# Side-chain changes in a minibinder against a halobacterial output domain-containing protein

The target is a halobacterial output domain-containing protein from Actinomycetes, possibly a single domain of it. Its site combines one face of a helix with neighboring strands and loops.

Target sequence: MDGYEDRAHLEWWANRSTCLARIPVRLRQAAVPDDRAWDAVVSAPLDSGAREDMQFLIEASPYFTLRFADDSVNEVEVERSGDGSRLRLSAVPET

Starting minibinder, 63 residues: NPPPYPRPPLAEALAEFQRLARKKGLTDDEMIEEFRKYAKGSEDPERDIAFFKRLLEIHRRLN

Computed backbone of the complex, before any changes:
């Protein structure tokens, strides 16, 4: 994937103590960094079961924790983009 | 702090999933049966049970 060089994880938390899914992704570094949005791709191809699971989680709540390699985090809203293996992540304001 | 975002029946099912997952020695079928008792008071028990079963699958596959 051209431009998808940074490693991170998308984490779906039911509450502050229960992480239901932890999905490795690669992020695109834009020509001009945008602190509000990232493009992402899941690091390994998802089988049809895993794709359905991802869609289920997004539909239940599109809000994930984006965890970077240095353990820093951002709350993001996730949308599927294109054929469903690519994602758009948008930063969400803190409560 | 509770997450500000999920409030659908899925959020309630996930909270019960956490409670049941902390019990040692339960099989998936035992967790489902215990969740079924919890779901009897729900507005749509069949949907909530289906969500709980899906959460077990997701947890095994993606976590």
């Amino acid at each position: 994937m051209d431009g998808y060089e940074d490693r991170a994880h998308l984490e779906w938390w039911a509450n502050r103590s229960t992480c239901l899914a932890r999905i490795p992704v690669r992020l695109r570094q834009a020509a001009v960094p945008d602190d509000r949005a990232w493009d992402a791709v899941v690091s390994a191809p998802l089988d049809s079961g895993a794709r359905e699971d991802m869609q289920f989680l997004i539909e239940a709540s599109p809000y994930f924790t984006l965890r970077f390699a240095d353990d820093s985090v951002n709350e993001v809203e996730v949308e599927r983009s294109g054929d469903g293996s690519r994602l758009r992540l948008s930063a969400v304001p803190e409560t | 702090n509770p997450p500000p975002y999920p409030r659908p029946p899925l959020a309630e099912a996930l909270a019960e999933f956490q409670r049941l997952a902390r019990k040692k020695g339960l099989t998936d079928d035992e967790m489902i049966e215990e969740f079924r008792k919890y779901a009897k008071g729900s507005e749509d028990p069949e949907r909530d049970i289906a969500f709980f079963k899906r959460l077990l699958e997701i947890h095994r596959r993606l976590n």

The target's helix presents acidic D53 beside nonpolar F56, L57 and A60, while its strands contribute W12, L20 and Y63. All structures and binding changes here are predictions, not measurements. Each round mutates the running best, which is replaced only by a variant that ranks higher.

## Helix 3 and the start of helix 1

Round 1 makes Q18S + R54Y, which is expected to hurt binding. In binder helix 3, R54 forms a salt bridge with target D53, hydrogen-bonds to the E52 backbone and rests against F56, while binder Q18 only grazes target T18. The variant cannot be placed reliably. Losing the charge pair is a plausible cause, though neither mutation is tested alone.

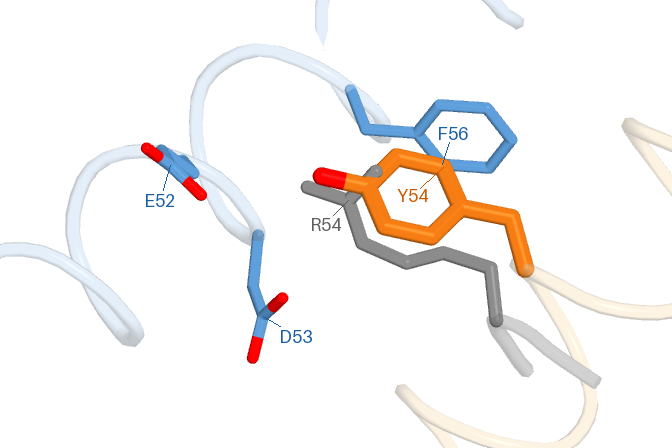
R54Y near target E52, D53 and F56, with the old side chain gray, the new one orange and target residues blue. Here and below, any dashes link polar atoms that lie close in one sampled model; only those that persist from model to model count as bonds in the text.

In round 2, I58K + R61L is expected to hurt. Binder I58 lies against target D53, F56 and L57, and binder R61 forms another salt bridge to D53. The pair puts a charge into a largely nonpolar contact and removes that bridge, and no dependable bound model results.

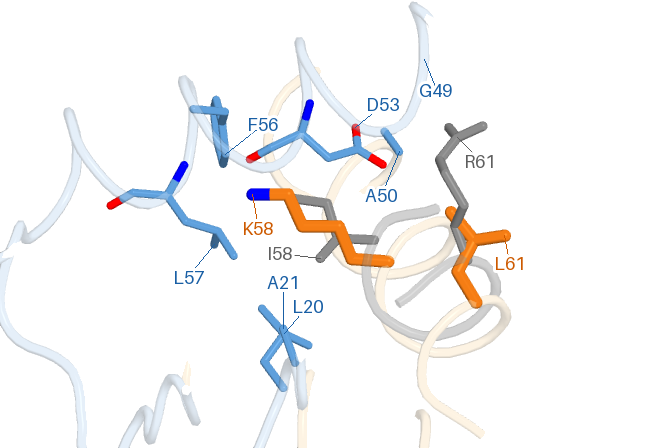
I58K + R61L laid onto the earlier pose, with target D53, F56 and L57.

Round 3 tests A11M, which is expected to help greatly and becomes the running best. In helix 1, alanine makes no steady contact, whereas methionine reaches target W12 and A60, probably filling a hydrophobic gap. Binder R7 also gains packing against target W12, A14 and S61, although binder L55, R61 and N63 lose some of theirs.

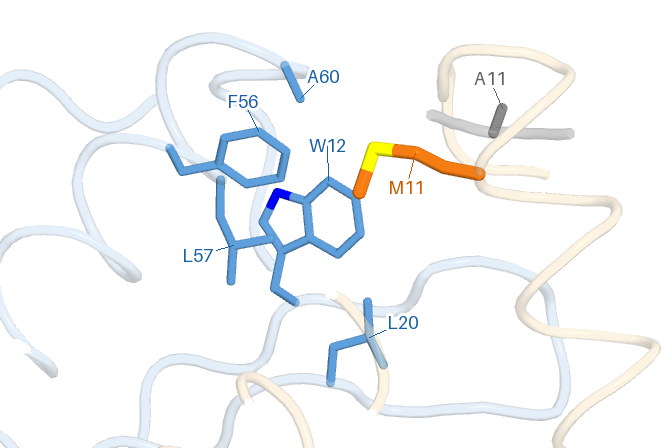
A11M among target W12, L20, F56, L57 and A60.

E12G + R54M, in round 4, is expected to hurt. Binder M54 keeps the contact with target F56 but cannot form the salt bridge to D53. Binder G12 gains a backbone hydrogen bond to target N15, and binder E16 bonds to target S17 and T18. The lost charge, or glycine's tendency to loosen helices, may outweigh these gains.

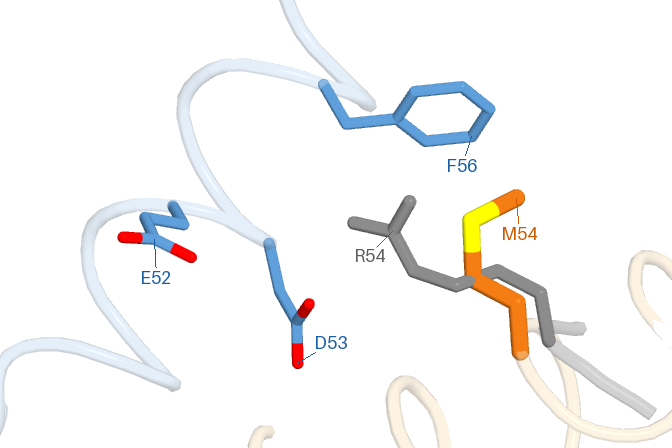
R54M beside target E52, D53 and F56.

## The N-terminal loop and the C-terminal end

Round 5 introduces Y5R + R7S, which is expected to hurt severely. In the binder's N-terminal loop, Y5 touches target E75, while R7 packs against target W12, A14 and S61 and hydrogen-bonds to S61 and the backbones of W13 and Y63. Serine is probably too short to maintain this network, and the variant's placement is uncertain.

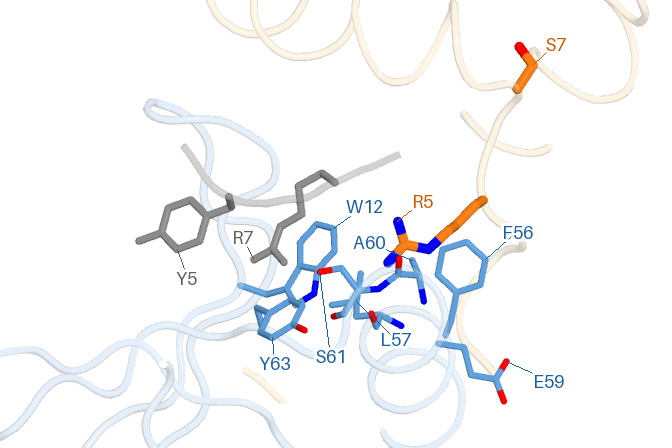
Y5R + R7S laid onto the earlier pose, with target W12, S61 and Y63.

In round 6, I58N + N63M is expected to hurt badly. Binder N58 keeps isoleucine's neighbors, setting a polar amide against target F56 and L57. At the binder's C terminus, M63 trades a hydrogen bond to the target C19 backbone for packing against C19, L20 and A21. Either change could be costly.

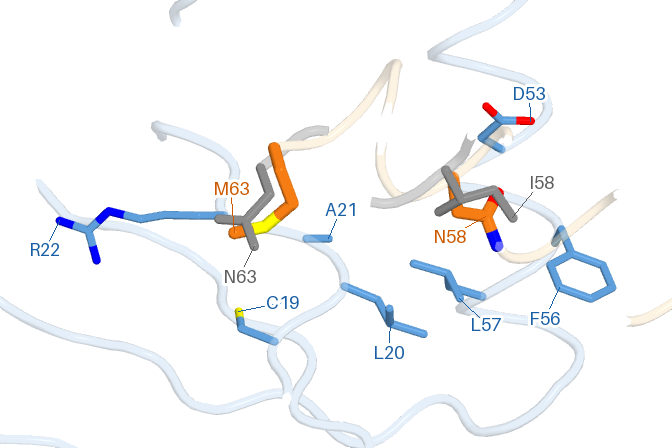
I58N + N63M with target C19, L20, A21, D53, F56 and L57.

R7F + L62R follows in round 7 and is expected to hurt substantially. Phenylalanine cannot donate arginine's side-chain hydrogen bonds, and binder F7 holds no steady contact. The pose shifts, and binder R62 meets target C19 and L20, giving up leucine's packing against target A21, A50 and D53 and its backbone hydrogen bond with R22.

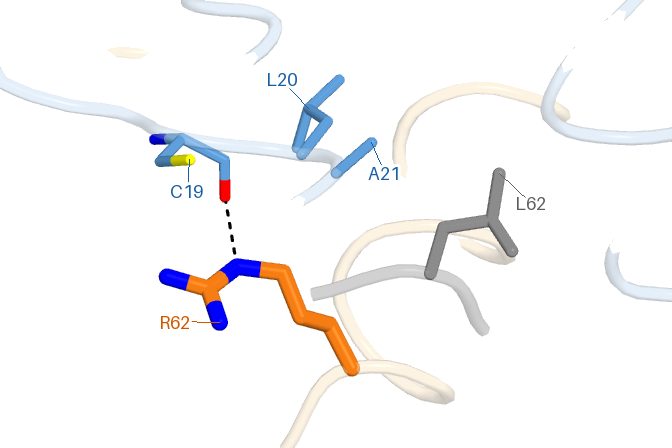
L62R near target C19, L20 and A21, with the old binder laid onto the new pose.

Round 8 makes R19W + L62I, which is expected to hurt sharply. Binder position 19 touches target S17 either way. Binder I62 retains target A21 and D53 but loses A50 and the backbone bond with R22. Isoleucine branches closer to the backbone than leucine and may fit poorly here, although tryptophan could share the blame.

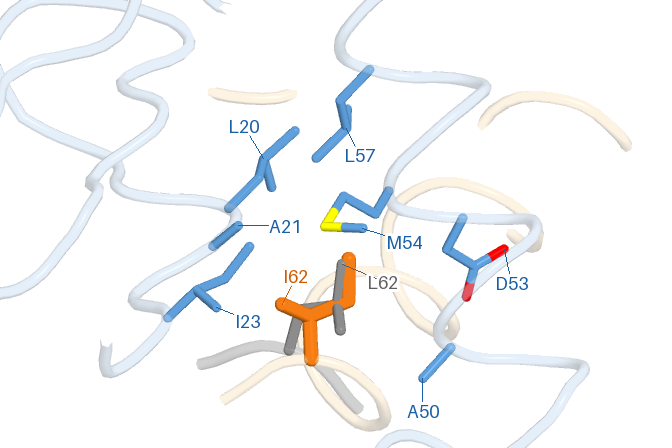
L62I among target A21, I23, A50 and D53.

In round 9, R7F + R61S is expected to hurt greatly. The mutations remove both the binder R7 side chain that bonds to the target's strands and the salt bridge from binder R61 to target D53. No reliable pose emerges, so the cost is inferred from the old contacts.

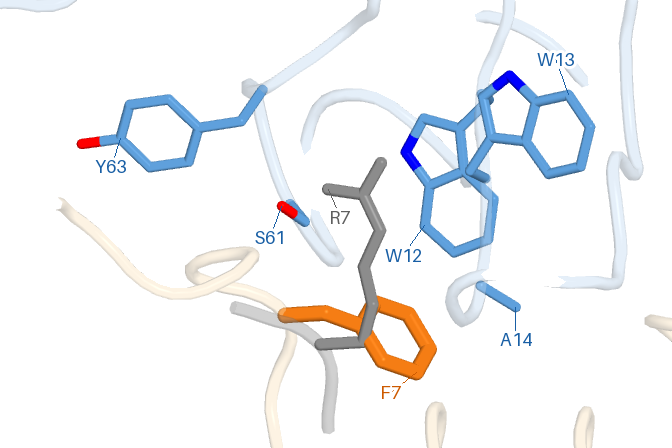
R7F with target W12, W13, A14, S61 and Y63.

Round 10 tests I58Y alone, which is expected to hurt severely. Binder I58 fits against target D53, F56 and L57, whereas the tyrosine variant has no trustworthy placement. Taken with the lysine and asparagine variants, this suggests a space suited to a moderately sized, nonpolar side chain.

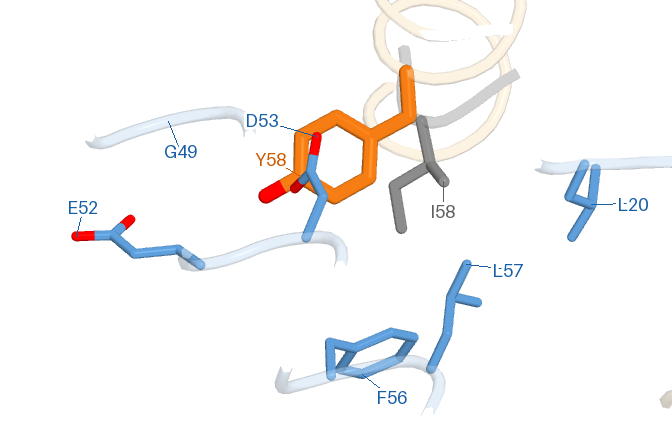
I58Y laid onto the earlier pose, with target L20, D53, F56 and L57.

## Around target L20

A21M + L55I, in round 11, is expected to help, and both mutations join the running best. Binder L55 only brushes target L20 and F56, whereas I55 settles against L20, as does binder A15. Binder position 21 has no steady target contact before or after. Closer packing around target L20 may explain the gain, but an indirect effect of methionine remains possible.

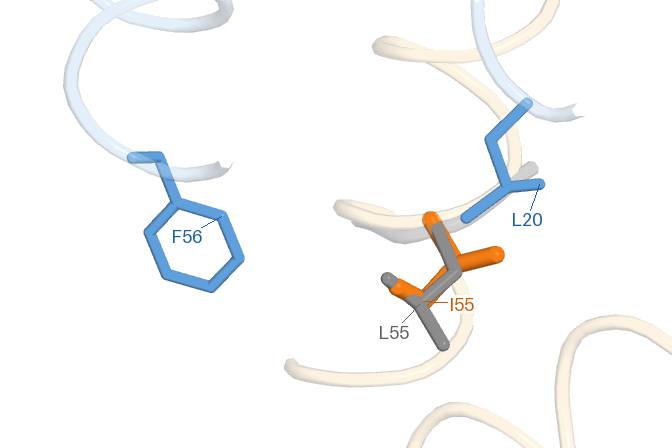
L55I beside target L20 and F56.

Round 12 introduces A15G + L62F, which is expected to leave binding about unchanged. Binder F62 preserves leucine's contacts, including the backbone bond with target R22, and adds target I23. Binder G15 loses alanine's packing against target T18 and L20, and binder E16 loses its bond to target N15. Gains and losses may cancel, and neither mutation is kept.

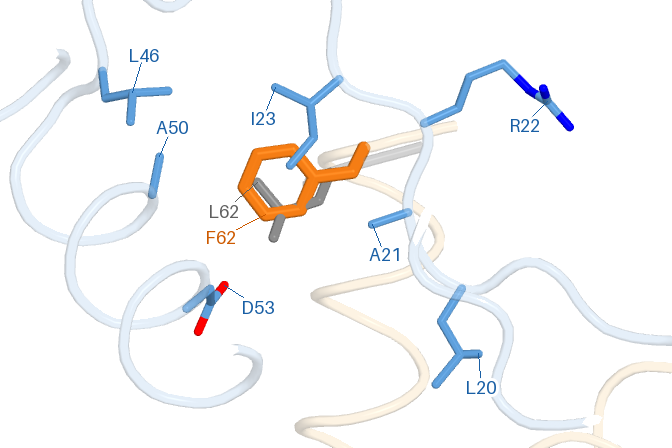
L62F with target A21, R22, I23, A50 and D53.

In round 13, M11K + I55A is expected to hurt badly. Binder M11 sits against target W12, F56 and A60, a nonpolar patch that probably accommodates lysine's charge poorly. Alanine also shortens the side chain that reaches target L20. The variant yields no dependable bound arrangement.

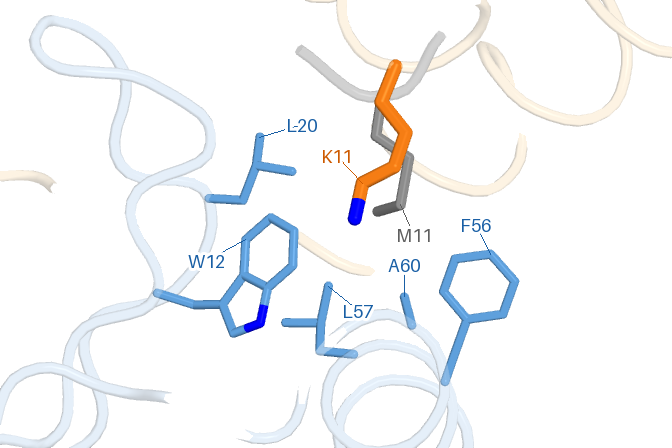
M11K laid onto the earlier pose, with target W12, F56 and A60.

## The margins of the interface

Round 14 makes Y5F + P8F, which is expected to hurt substantially. Binder position 5 moves from target Y63 and V92 to W13, N15 and R16, while binder F8 finds no steady partner. Despite new contacts from binder P6, R7 loses its packing against target W12 and A14 and its bond to W13. Removing the hydroxyl or the rigid proline may rearrange the loop.

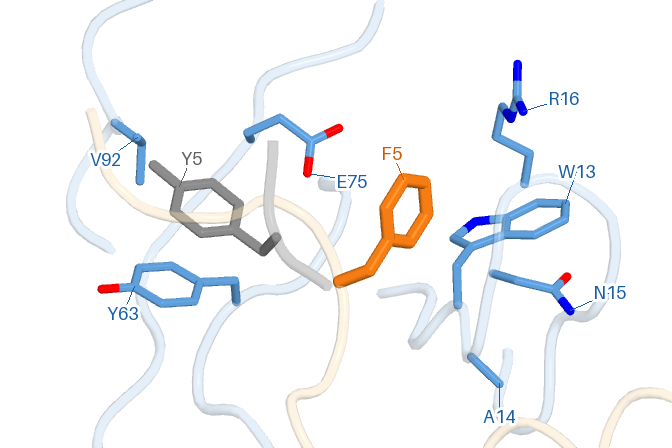
Y5F with target W13, N15, R16, Y63 and V92.

E12L, in round 15, is expected to hurt. Both glutamate and leucine at this helix 1 position merely skim target A14 and N15, so the contacts do not explain the result.

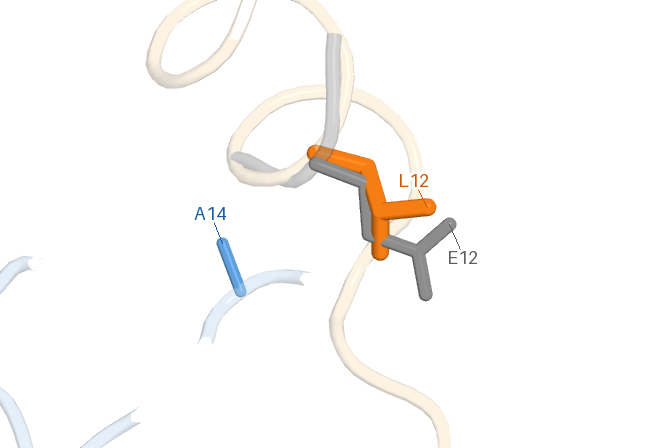
E12L beside target A14.

In round 16, F51M + R61I is expected to help, and the pair is carried forward. Binder M51 keeps the contact with target F56. Binder I61 packs against target A50, giving up G49 and the D53 salt bridge. Binder I58 gains target L20 and binder L62 gains target M54. This added packing may offset both the lost bridge and the new approach of binder E57 to the like-charged target D53.

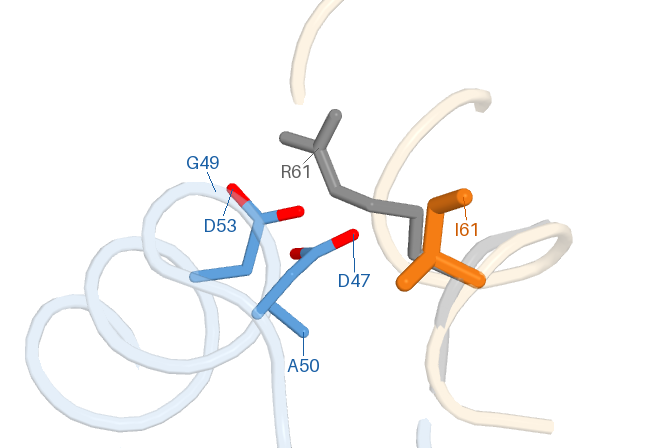
R61I near target D47, G49, A50 and D53.

Round 17 tests E16Y + R54G, which is expected to hurt greatly. Binder E16 hydrogen-bonds to target N15, and binder R54 engages target E52, D53 and F56. Glycine removes that arginine side chain and may destabilize helix 3, but the variant cannot be positioned reliably and the two effects remain unseparated.

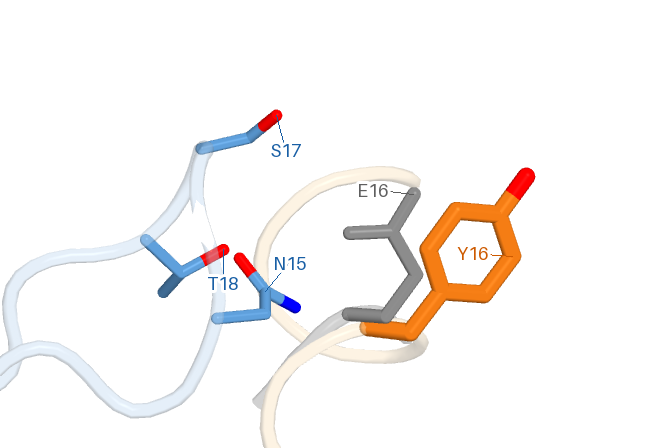
E16Y laid onto the earlier pose, with target N15, S17 and T18.

## The whole interface

The best design overall comes from round 16 and carries A11M + A21M + F51M + L55I + R61I. It is predicted to bind far better than the start, with a confidently modelled interface.

Final sequence: NPPPYPRPPLMEALAEFQRLMRKKGLTDDEMIEEFRKYAKGSEDPERDIAMFKRILEIHRILN

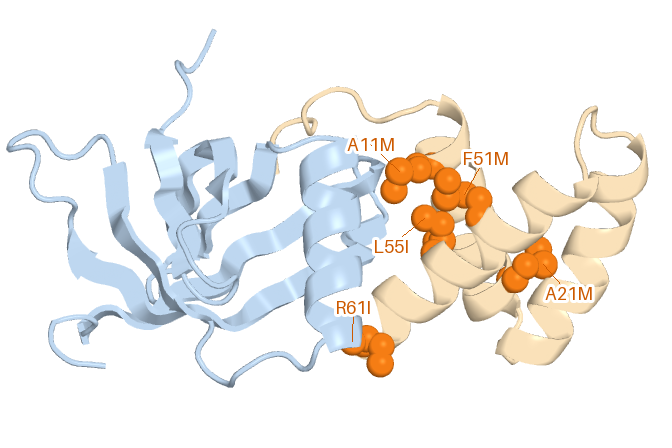
The final complex, with the target pale blue, the binder pale orange and side chains that differ from the start as orange spheres.

The predictions favor a nonpolar center on the binder: methionine at 11 against target W12, F56 and A60, isoleucine at 58 against target L20, F56 and L57, and isoleucine at 55 against target L20. At binder position 62, leucine or possibly phenylalanine preserves the backbone bond with target R22. Binder M51 and I61 extend this surface, though they, like I55, are supported only by paired mutations.

Around that center, the favored binder has arginine at 7 to bond with the target's strand backbones, a loop retaining Y5 and P8, and arginine at 54 to pair with target D53. A second salt bridge from position 61 appears dispensable. The predictions disfavor polar or bulky residues at 58 and leucine at 12. On the less direct evidence of paired mutations, they also argue against lysine at 11, isoleucine or arginine at 62, and replacing the arginine at either 7 or 54.